# Designing a minibinder for a Legionellaceae carrier domain-containing protein

The binder covers a largely hydrophobic surface on a carrier domain-containing protein from Legionellaceae. A helix rich in leucine and isoleucine forms much of this patch, a neighbouring loop adds more nonpolar side chains, and charged residues lie around the edges.

Target sequence, possibly one domain of the protein: MLLERIQQTIGRIGLTDFPQDVHAQLEQGGLDSLMLALLIIELEREFKIKIPVMPLVKKHYESVATIEKYLIDLGAK

Starting minibinder, 77 residues: MRRELRRIGDELLELAARGGAEEVARYAVERREVAEAVFRLMEERPDDPEARSIARRLWWLFSKFKLYVIEEMRRRQ

Here is the predicted structure of the unmutated complex.
């Protein structure tokens, strides 16, 4: 499952006290624009994929669950 | 805002060239609105060549100094 790897990646960028609820809003847990940039970069490395950022669509990063759906659409395994 | 972001990018590249990785990271963490402004350009102006150039430069800096930025954020917690 990608969920655990996504959660570990979020922890690596410094958001370690966020809930285990995969639907919890990451912005409410402290994920701001700087952290989101780091998260996208780290997700690319973790899953060995390219994540398009021009345009940047913030909706894909609202929660762990939405991130998982987006990564699957991009071909992550 | 673009003129300011371009100047910031130039300053951070100069710091990086002088071995100022911690200074670049400290700047990024102290000026979180810069990352927000970059994201706004990426969302609103993905096809504008100037916006793309500014956003790519700052994105590259976030990527290159990712670990220093993460450490700086942790230091402030």
């Amino acid at each position: 499952m990608l969920l655990e790897r996504i959660q570990q990646t979020i922890g690596r960028i410094g958001l370690t006290d966020f809930p285990q609820d995969v639907h919890a809003q990451l912005e409410q847990g402290g994920l701001d624009s700087l952290m989101l940039a780091l998260l996208i970069i780290e997700l690319e490395r973790e899953f060995k994929i390219k994540i398009p950022v021009m345009p940047l669509v913030k909706k894909h990063y609202e929660s762990v669950a939405t991130i998982e759906k987006y990564l699957i659409d991009l071909g992550a395994k | 805002m673009r003129r300011e972001l371009r100047r910031i990018g130039d300053e951070l590249l100069e710091l990086a060239a002088r071995g100022g990785a911690e200074e670049v990271a400290r700047y990024a963490v102290e000026r979180r609105e810069v990352a927000e402004a970059v994201f706004r350009l990426m969302e609103e102006r993905p096809d504008d060549p100037e916006a793309r150039s500014i956003a790519r430069r700052l994105w590259w800096l976030f990527s290159k100094f990712k670990l220093y930025v993460i450490e700086e954020m942790r230091r402030r917690q």

The binder's third helix lies against target residues Asp32 to Ala37 and the target loop from Val53 to Leu56. Its fourth helix runs along the target helix that carries Leu34, Leu38 and Ile41.

Structures and outcomes here are computed, not measured, with each change in binding reflecting how a structure prediction model scores the interface. Each mutant is made from, and compared with, the current lead, which at first is the starting design.

Mutant 1. Binder Met42 rests on target Val53 and Met54 and shares a backbone hydrogen bond with target Leu56. Binder Lys66 touches target Ile41 and forms a salt bridge with target Glu42, close to target Arg45. What do M42L and K66I do together? Prediction: The mutant is far inferior by the score, and the model cannot place it reliably. Isoleucine cannot keep the salt bridge, and leucine may fit the loop less well, but their effects are not separated.

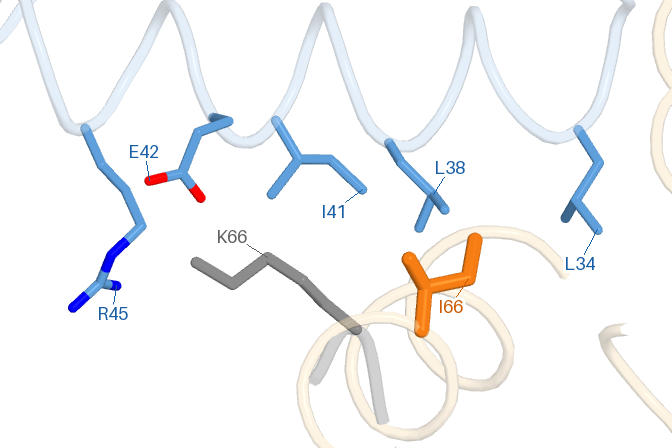
K66I is shown with the mutant laid onto the earlier design's pose, the old side chain gray, the new one orange, and target residues including Ile41, Glu42 and Arg45 blue. Dashes in these pictures mark polar contacts in a single prediction; a bond that most other predictions lack is treated as absent in the text.

Mutant 2. Pro46, in a binder loop, meets target Met54 and Pro55, while Phe62 on the fourth helix touches target Leu34. How does P46F with F62V fare? Prediction: By the score it is far inferior, with no dependable binding arrangement. Removing proline may loosen the loop, and valine may be too short to replace the ring. Either edit could be responsible.

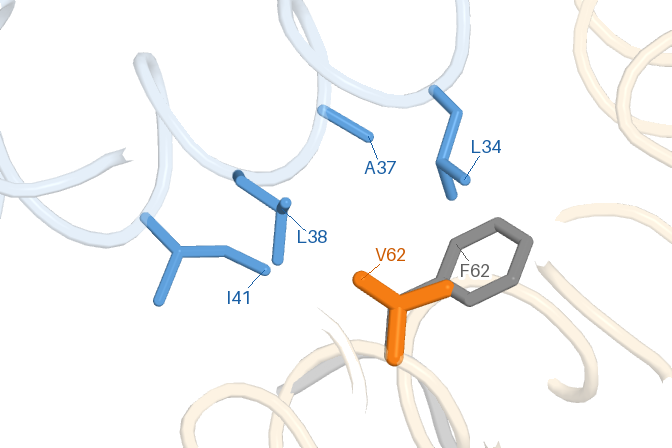
F62V is shown beside target Leu34, Ala37, Leu38 and Ile41.

Mutant 3. On the third helix, binder Arg32 pairs with target Asp32 and touches target Leu34. Binder Glu36 hydrogen-bonds to target Ser33 and pairs with target Lys58. What follows from R32N and E36H? Prediction: This pair is far inferior by the score, and the binder's position becomes uncertain. Giving up two salt bridges at once plausibly removes the charge matching that helps orient the helix.

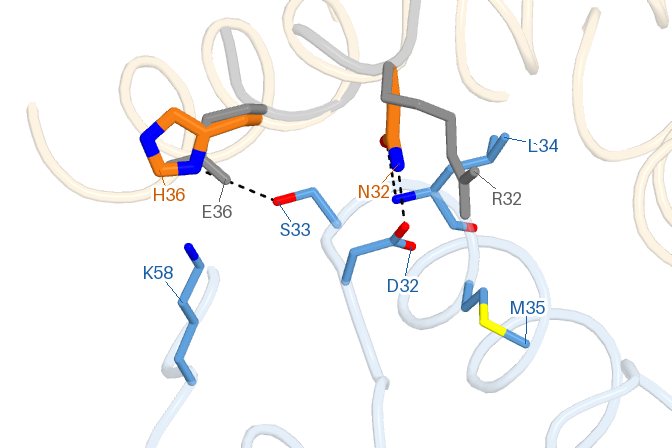
R32N and E36H appear with target Asp32, Ser33, Leu34 and Lys58.

Mutant 4. Binder loop residue Arg45 only grazes target Met54, whereas Trp59 on the fourth helix spans target Ala37, Ile40, Ile41 and Val53. What is the effect of R45F and W59L? Prediction: The result is far inferior by the score, and no trustworthy complex emerges. Leucine may cover too little of the surface beneath the tryptophan, though the loop edit could also contribute.

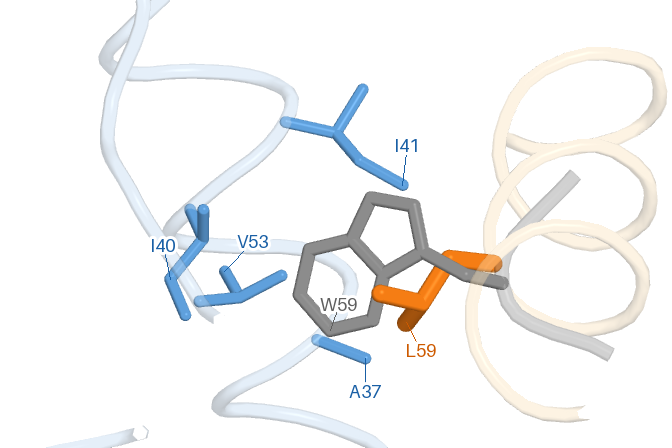
W59L is drawn against target Ala37, Ile40, Ile41 and Val53.

Mutant 5. Binder Met42 lies along the target loop, and binder Trp59 reaches both that loop and the target helix. What if M42L and W59L are combined? Prediction: The combination is far inferior by the score and has no settled position on the target. Both sites stay hydrophobic, which suggests that shape and reach matter at one or both.

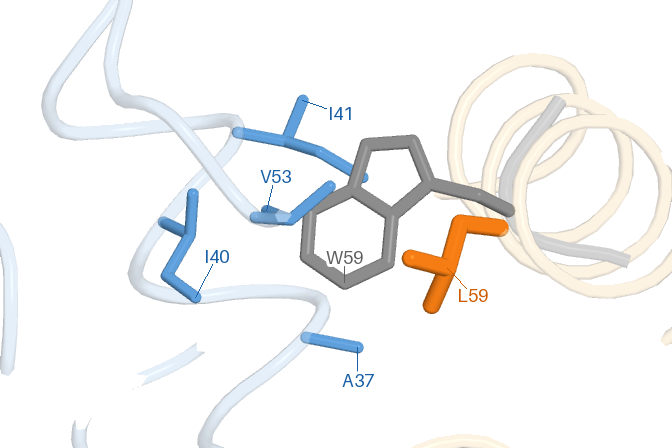
Target Ala37, Ile40, Ile41 and Val53 surround the W59L edit.

Mutant 6. The ring of binder Phe62 sits against target Leu34. How does F62L perform alone? Prediction: It is far superior by the score and becomes the current lead. Leu62 still touches target Leu34, so no new partner explains the gain. A smaller aliphatic side chain may simply settle more easily against the target helix in this design.

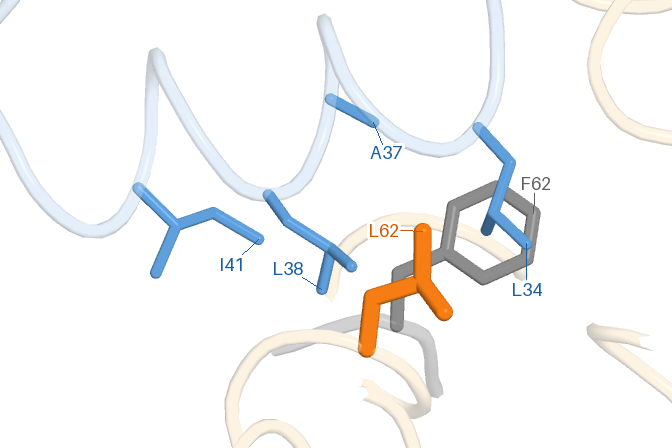
F62L is shown with target Leu34, Ala37, Leu38 and Ile41.

Mutant 7. Gln77, the binder's last residue, has no persistent contact with the target. Does Q77L matter? Prediction: The mutant is inferior by the score. Leucine finds no lasting partner either, so the contacts do not explain the drop. Leaving a hydrophobic side chain exposed at the chain's end is one possible cost.

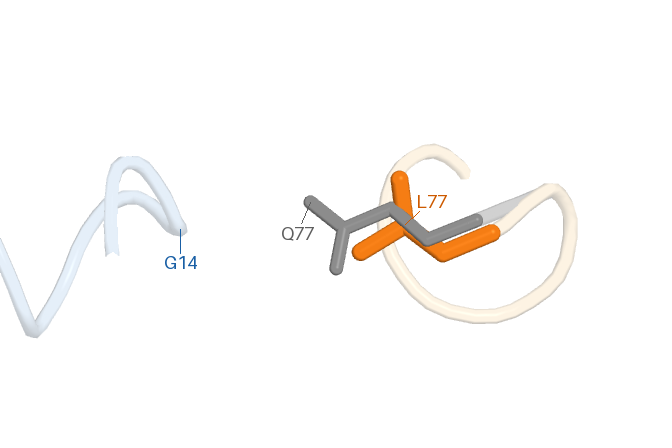
Q77L is shown with target Gly14.

Mutant 8. Late in the fourth helix, binder Val69 touches target Leu34 and Leu38, and binder Met73 touches target Met35 and Leu38. What comes of V69L and M73A? Prediction: By the score, the mutant is far inferior. Leu69 keeps only target Leu38, Ala73 keeps only target Met35, and binder Leu62 loses target Leu34. Thinner packing along the target helix is the likely cause.

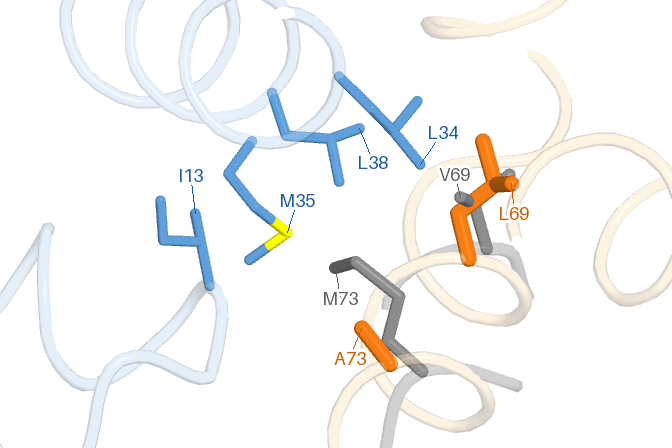
V69L and M73A appear beside target Ile13, Leu34, Met35 and Leu38.

Mutant 9. Binder Phe39, on the third helix, contacts target Ser33, Leu36, Ala37 and Leu56. Binder Arg52, on the fourth, leans on target Met54. How do F39I and R52E fare? Prediction: The pair is superior by the score, and both edits enter the current lead. Ile39 retains target Ser33 and Leu56, and Glu52 retains target Met54. Binder Met42 gains packing against target Leu56, while binder Val69 loses target Leu38. Less bulk at position 39 may let the helix sit better on the loop, but the charge reversal could matter too.

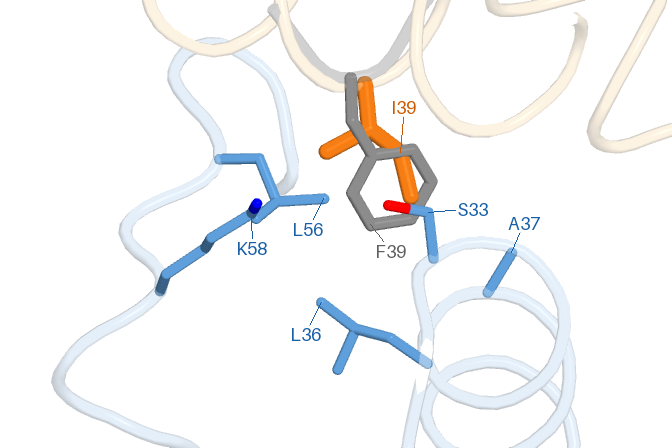
F39I is drawn among target Ser33, Leu36, Ala37, Leu56 and Lys58.

Mutant 10. Binder Glu36 now just brushes target Ser33, and binder Leu62 contacts target Leu34 and Leu38. What do E36D and L62F change? Prediction: The score is about level, so neither edit is kept. Asp36 hydrogen-bonds to target Ser33, and Phe62 touches only target Leu34. Binder Lys66 and Val69 pick up target Leu38, while binder Arg32 loses its packing against target Asp32. These gains and losses may cancel.

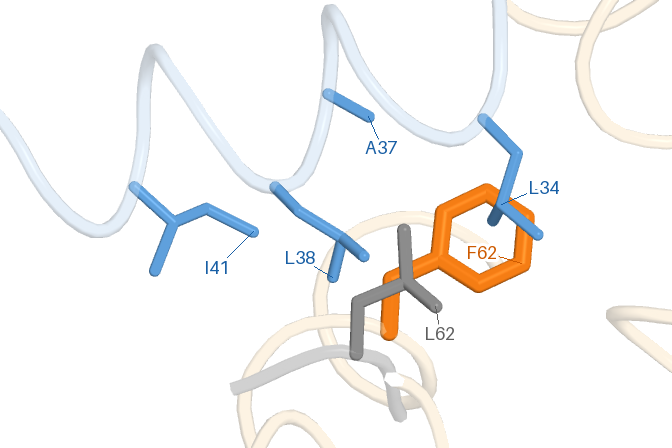
L62F is shown against target Leu34, Ala37, Leu38 and Ile41.

Mutant 11. Binder Met42 nestles against target Val53, Met54 and Leu56, with a backbone hydrogen bond to the last. What does M42L do by itself? Prediction: It is inferior by the score. Leucine keeps the same neighbours, and binder Met73 gains target Leu34, but the hydrogen bond disappears. A branched side chain may hold the backbones apart where flexible methionine lets them meet.

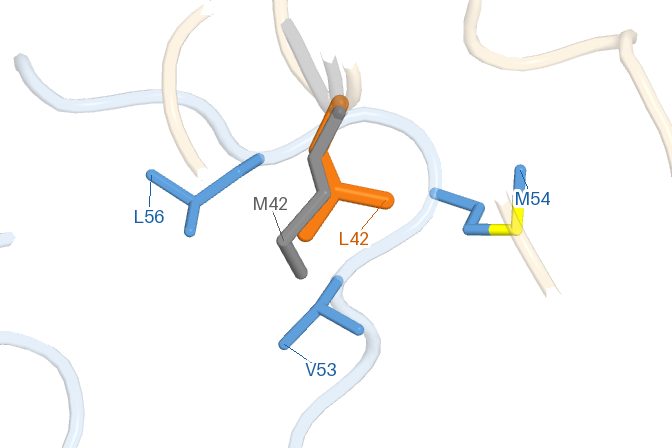
M42L appears with target Val53, Met54 and Leu56.

Mutant 12. Binder Ile39 touches target Ser33 and Leu56, while binder Trp59 covers target Ala37, Ile40, Ile41 and Val53. What happens with I39V and W59L? Prediction: The mutant is comparable by the score, and the current lead stays. Val39 keeps both partners, whereas Leu59 keeps only target Ile41 and Val53. The contrast with mutants 4 and 5 suggests that tolerance for leucine here depends on the rest of the design.

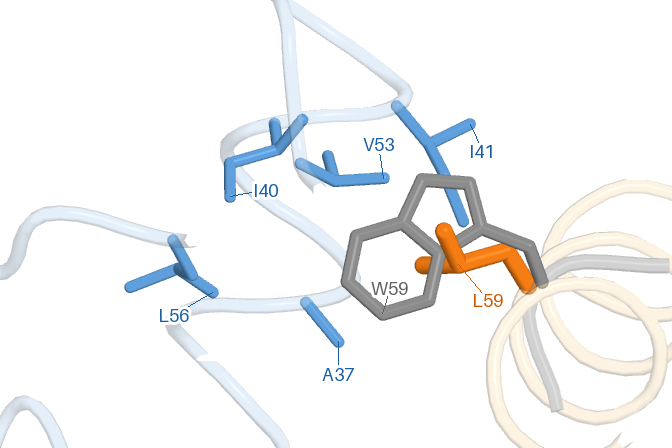
W59L is drawn with target Ala37, Ile40, Ile41, Val53 and Leu56.

Mutant 13. Binder Val29, on the second helix, scarcely reaches target Leu34, and binder Met42 holds the target loop through packing and its backbone bond. How do V29F and M42F fare? Prediction: They are far inferior by the score, leaving the binder without a reliable placement. A rigid ring at position 42 may crowd the loop, although the ring at 29 could also disturb the binder's own packing.

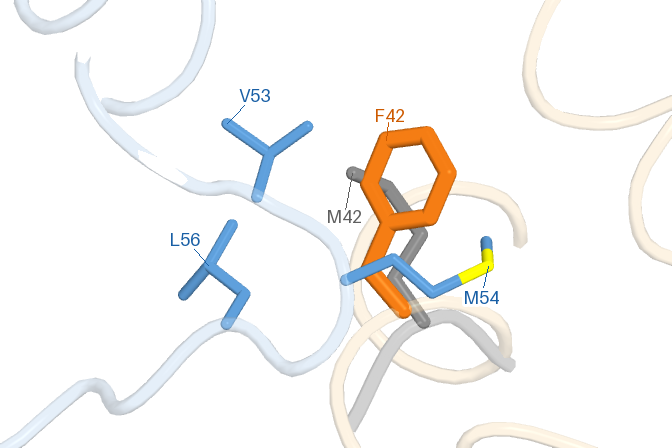
M42F is shown beside target Val53, Met54 and Leu56.

Mutant 14. Binder Ala35, on the third helix, tucks against target Ser33 and Leu34, and binder Leu62 meets target Leu34 and Leu38. What results from A35G and L62F? Prediction: By the score this mutant is far inferior. Gly35 only skims target Ser33, Phe62 keeps just target Leu34, and binder Arg32 no longer presses on target Asp32. Glycine removes a contacting methyl group and tends to destabilize helices, either of which could explain the loss.

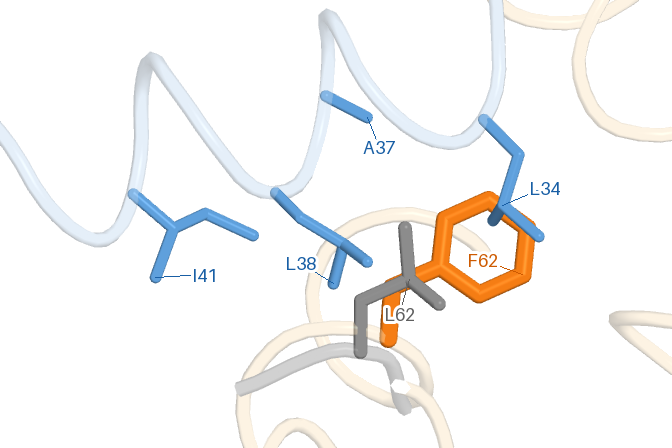
L62F appears alongside target Leu34, Ala37, Leu38 and Ile41.

Mutant 15. With binder Leu62 resting on target Leu34 and Leu38, what does L62F do alone? Prediction: The score is essentially unchanged, and leucine stays. Phe62 keeps target Leu34, binder Val69 takes up target Leu38, and binder Arg32 loses packing against target Asp32. This points to A35G as the main liability in mutant 14. It also suggests that leucine's large advantage in mutant 6 depends on the surrounding sequence.

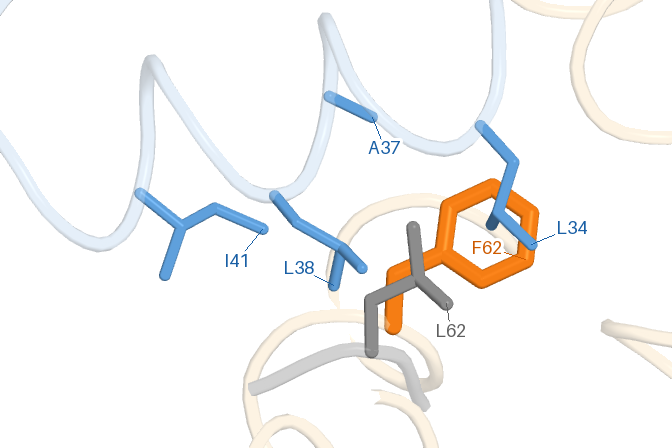
Target Leu34, Ala37, Leu38 and Ile41 are drawn around L62F.

Mutant 16. Binder Glu43, on the third helix, lies against target Leu56 and Lys58. What is the effect of E43D? Prediction: The mutant is inferior by the score. Asp43 makes only glancing contact with target Pro55 and Leu56, and binder Met42 loses its backbone bond to target Leu56. Since the charge is unchanged, glutamate's extra length probably matters.

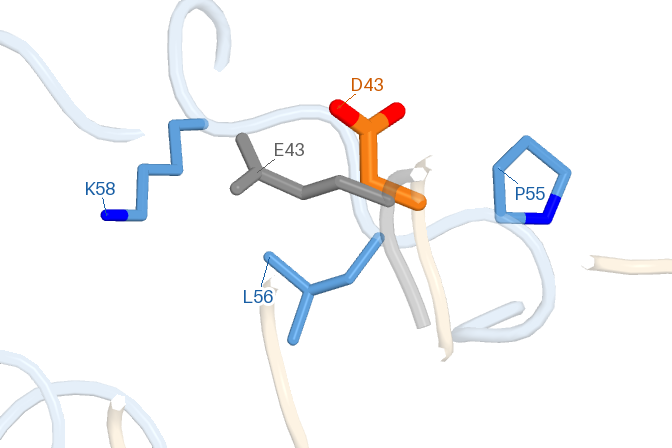
E43D is shown with target Pro55, Leu56 and Lys58.

Mutant 17. Binder Ile39 sits between target Ser33 and Leu56. How does I39W compare? Prediction: It is far inferior by the score. Trp39 touches target Ala37 and Leu56, binder Glu36 gains polar bonds to target Ser33 and Lys58, and binder Ala55 reaches target Met54. However, binder Met42 loses target Val53 and its backbone bond, and binder Arg32 loses packing against target Asp32. The large ring seems to wedge the helix away from the loop, outweighing the new contacts.

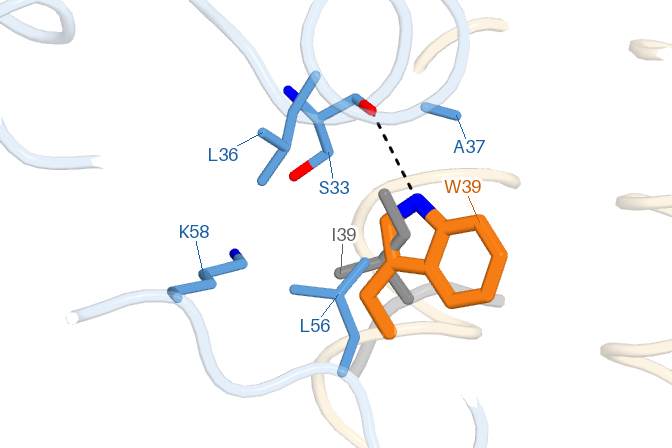
I39W appears among target Ser33, Leu36, Ala37, Leu56 and Lys58.

Mutant 18. Binder Ala28, on the second helix, has marginal contact with target Leu34, as binder Arg45 does with target Met54. What do A28F and R45Y bring? Prediction: The mutant is superior by the score and becomes the current lead. Both rings still only graze those partners. Binder Glu36 gains packing against target Ser33, and binder Lys66 and Val69 gain target Leu38, which binder Leu62 loses. Binder Arg32 loses packing against target Asp32. The benefit may be an indirect shift in seating, and it cannot be assigned to either edit.

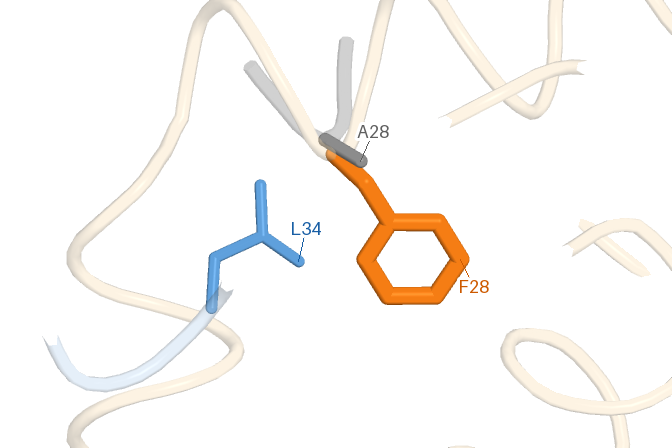
A28F is shown near target Leu34.

Mutant 19. Binder Ile39 now contacts target Ser33, Leu36 and Leu56, and binder Leu62 contacts target Leu34. What follows from I39T and L62I? Prediction: The mutant roughly ties by the score and is not carried forward. Thr39 hydrogen-bonds to target Ser33 but loses target Leu36, while Ile62 adds target Ala37 and Leu38. Among other shifts, binder Glu43 forms a salt bridge with target Lys58, and binder Met42 and Pro46 lose some packing on the target loop. Gains along the helix may be offset at the loop.

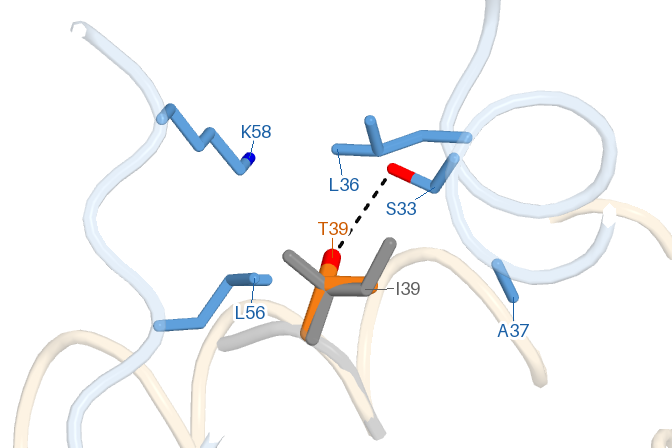
I39T is drawn with target Ser33, Leu36, Ala37, Leu56 and Lys58.

The best design overall is mutant 18, which carries A28F, F39I, R45Y, R52E and F62L. It is far superior to the start by the score, and its interface is predicted with confidence.

Final sequence: MRRELRRIGDELLELAARGGAEEVARYFVERREVAEAVIRLMEEYPDDPEAESIARRLWWLLSKFKLYVIEEMRRRQ

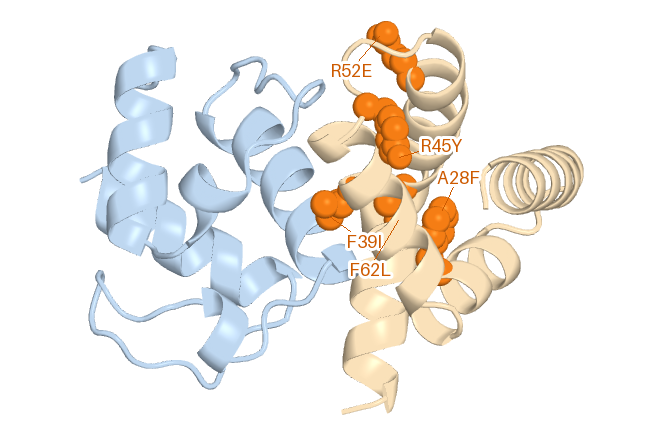
The whole final complex is shown with the target pale blue, the binder pale orange and the side chains that differ from the start as orange spheres.

Against this target, the predictions favor a binder that packs along the hydrophobic helix while staying close to the neighbouring loop. At the loop, they favor flexible methionine at binder position 42 and glutamate at 43, which preserve the backbone bond to target Leu56. Binder position 39 suits a compact side chain such as isoleucine, with valine and threonine tolerated in the combinations tried.

Along the target helix, the favored design uses a small alanine at binder position 35 and hydrophobic residues at 59, 62, 69 and 73. Leucine works at 62, although phenylalanine matches it in a later design. Tryptophan gives broad coverage at 59, where leucine is tolerated in only one of the settings tried. At the edges, binder Arg32 and Lys66 complement target Asp32 and Glu42, and binder Pro46 meets the loop, though none of these is tested alone.

The predictions argue against tryptophan at binder position 39, leucine at 42, aspartate at 43, leucine at 77 and probably glycine at 35. Paired edits also caution against a ring at 42, removing the salt bridges, or thinning the packing at 69 and 73. Added contacts alone do not ensure better predicted binding, especially when they come at the expense of the target loop.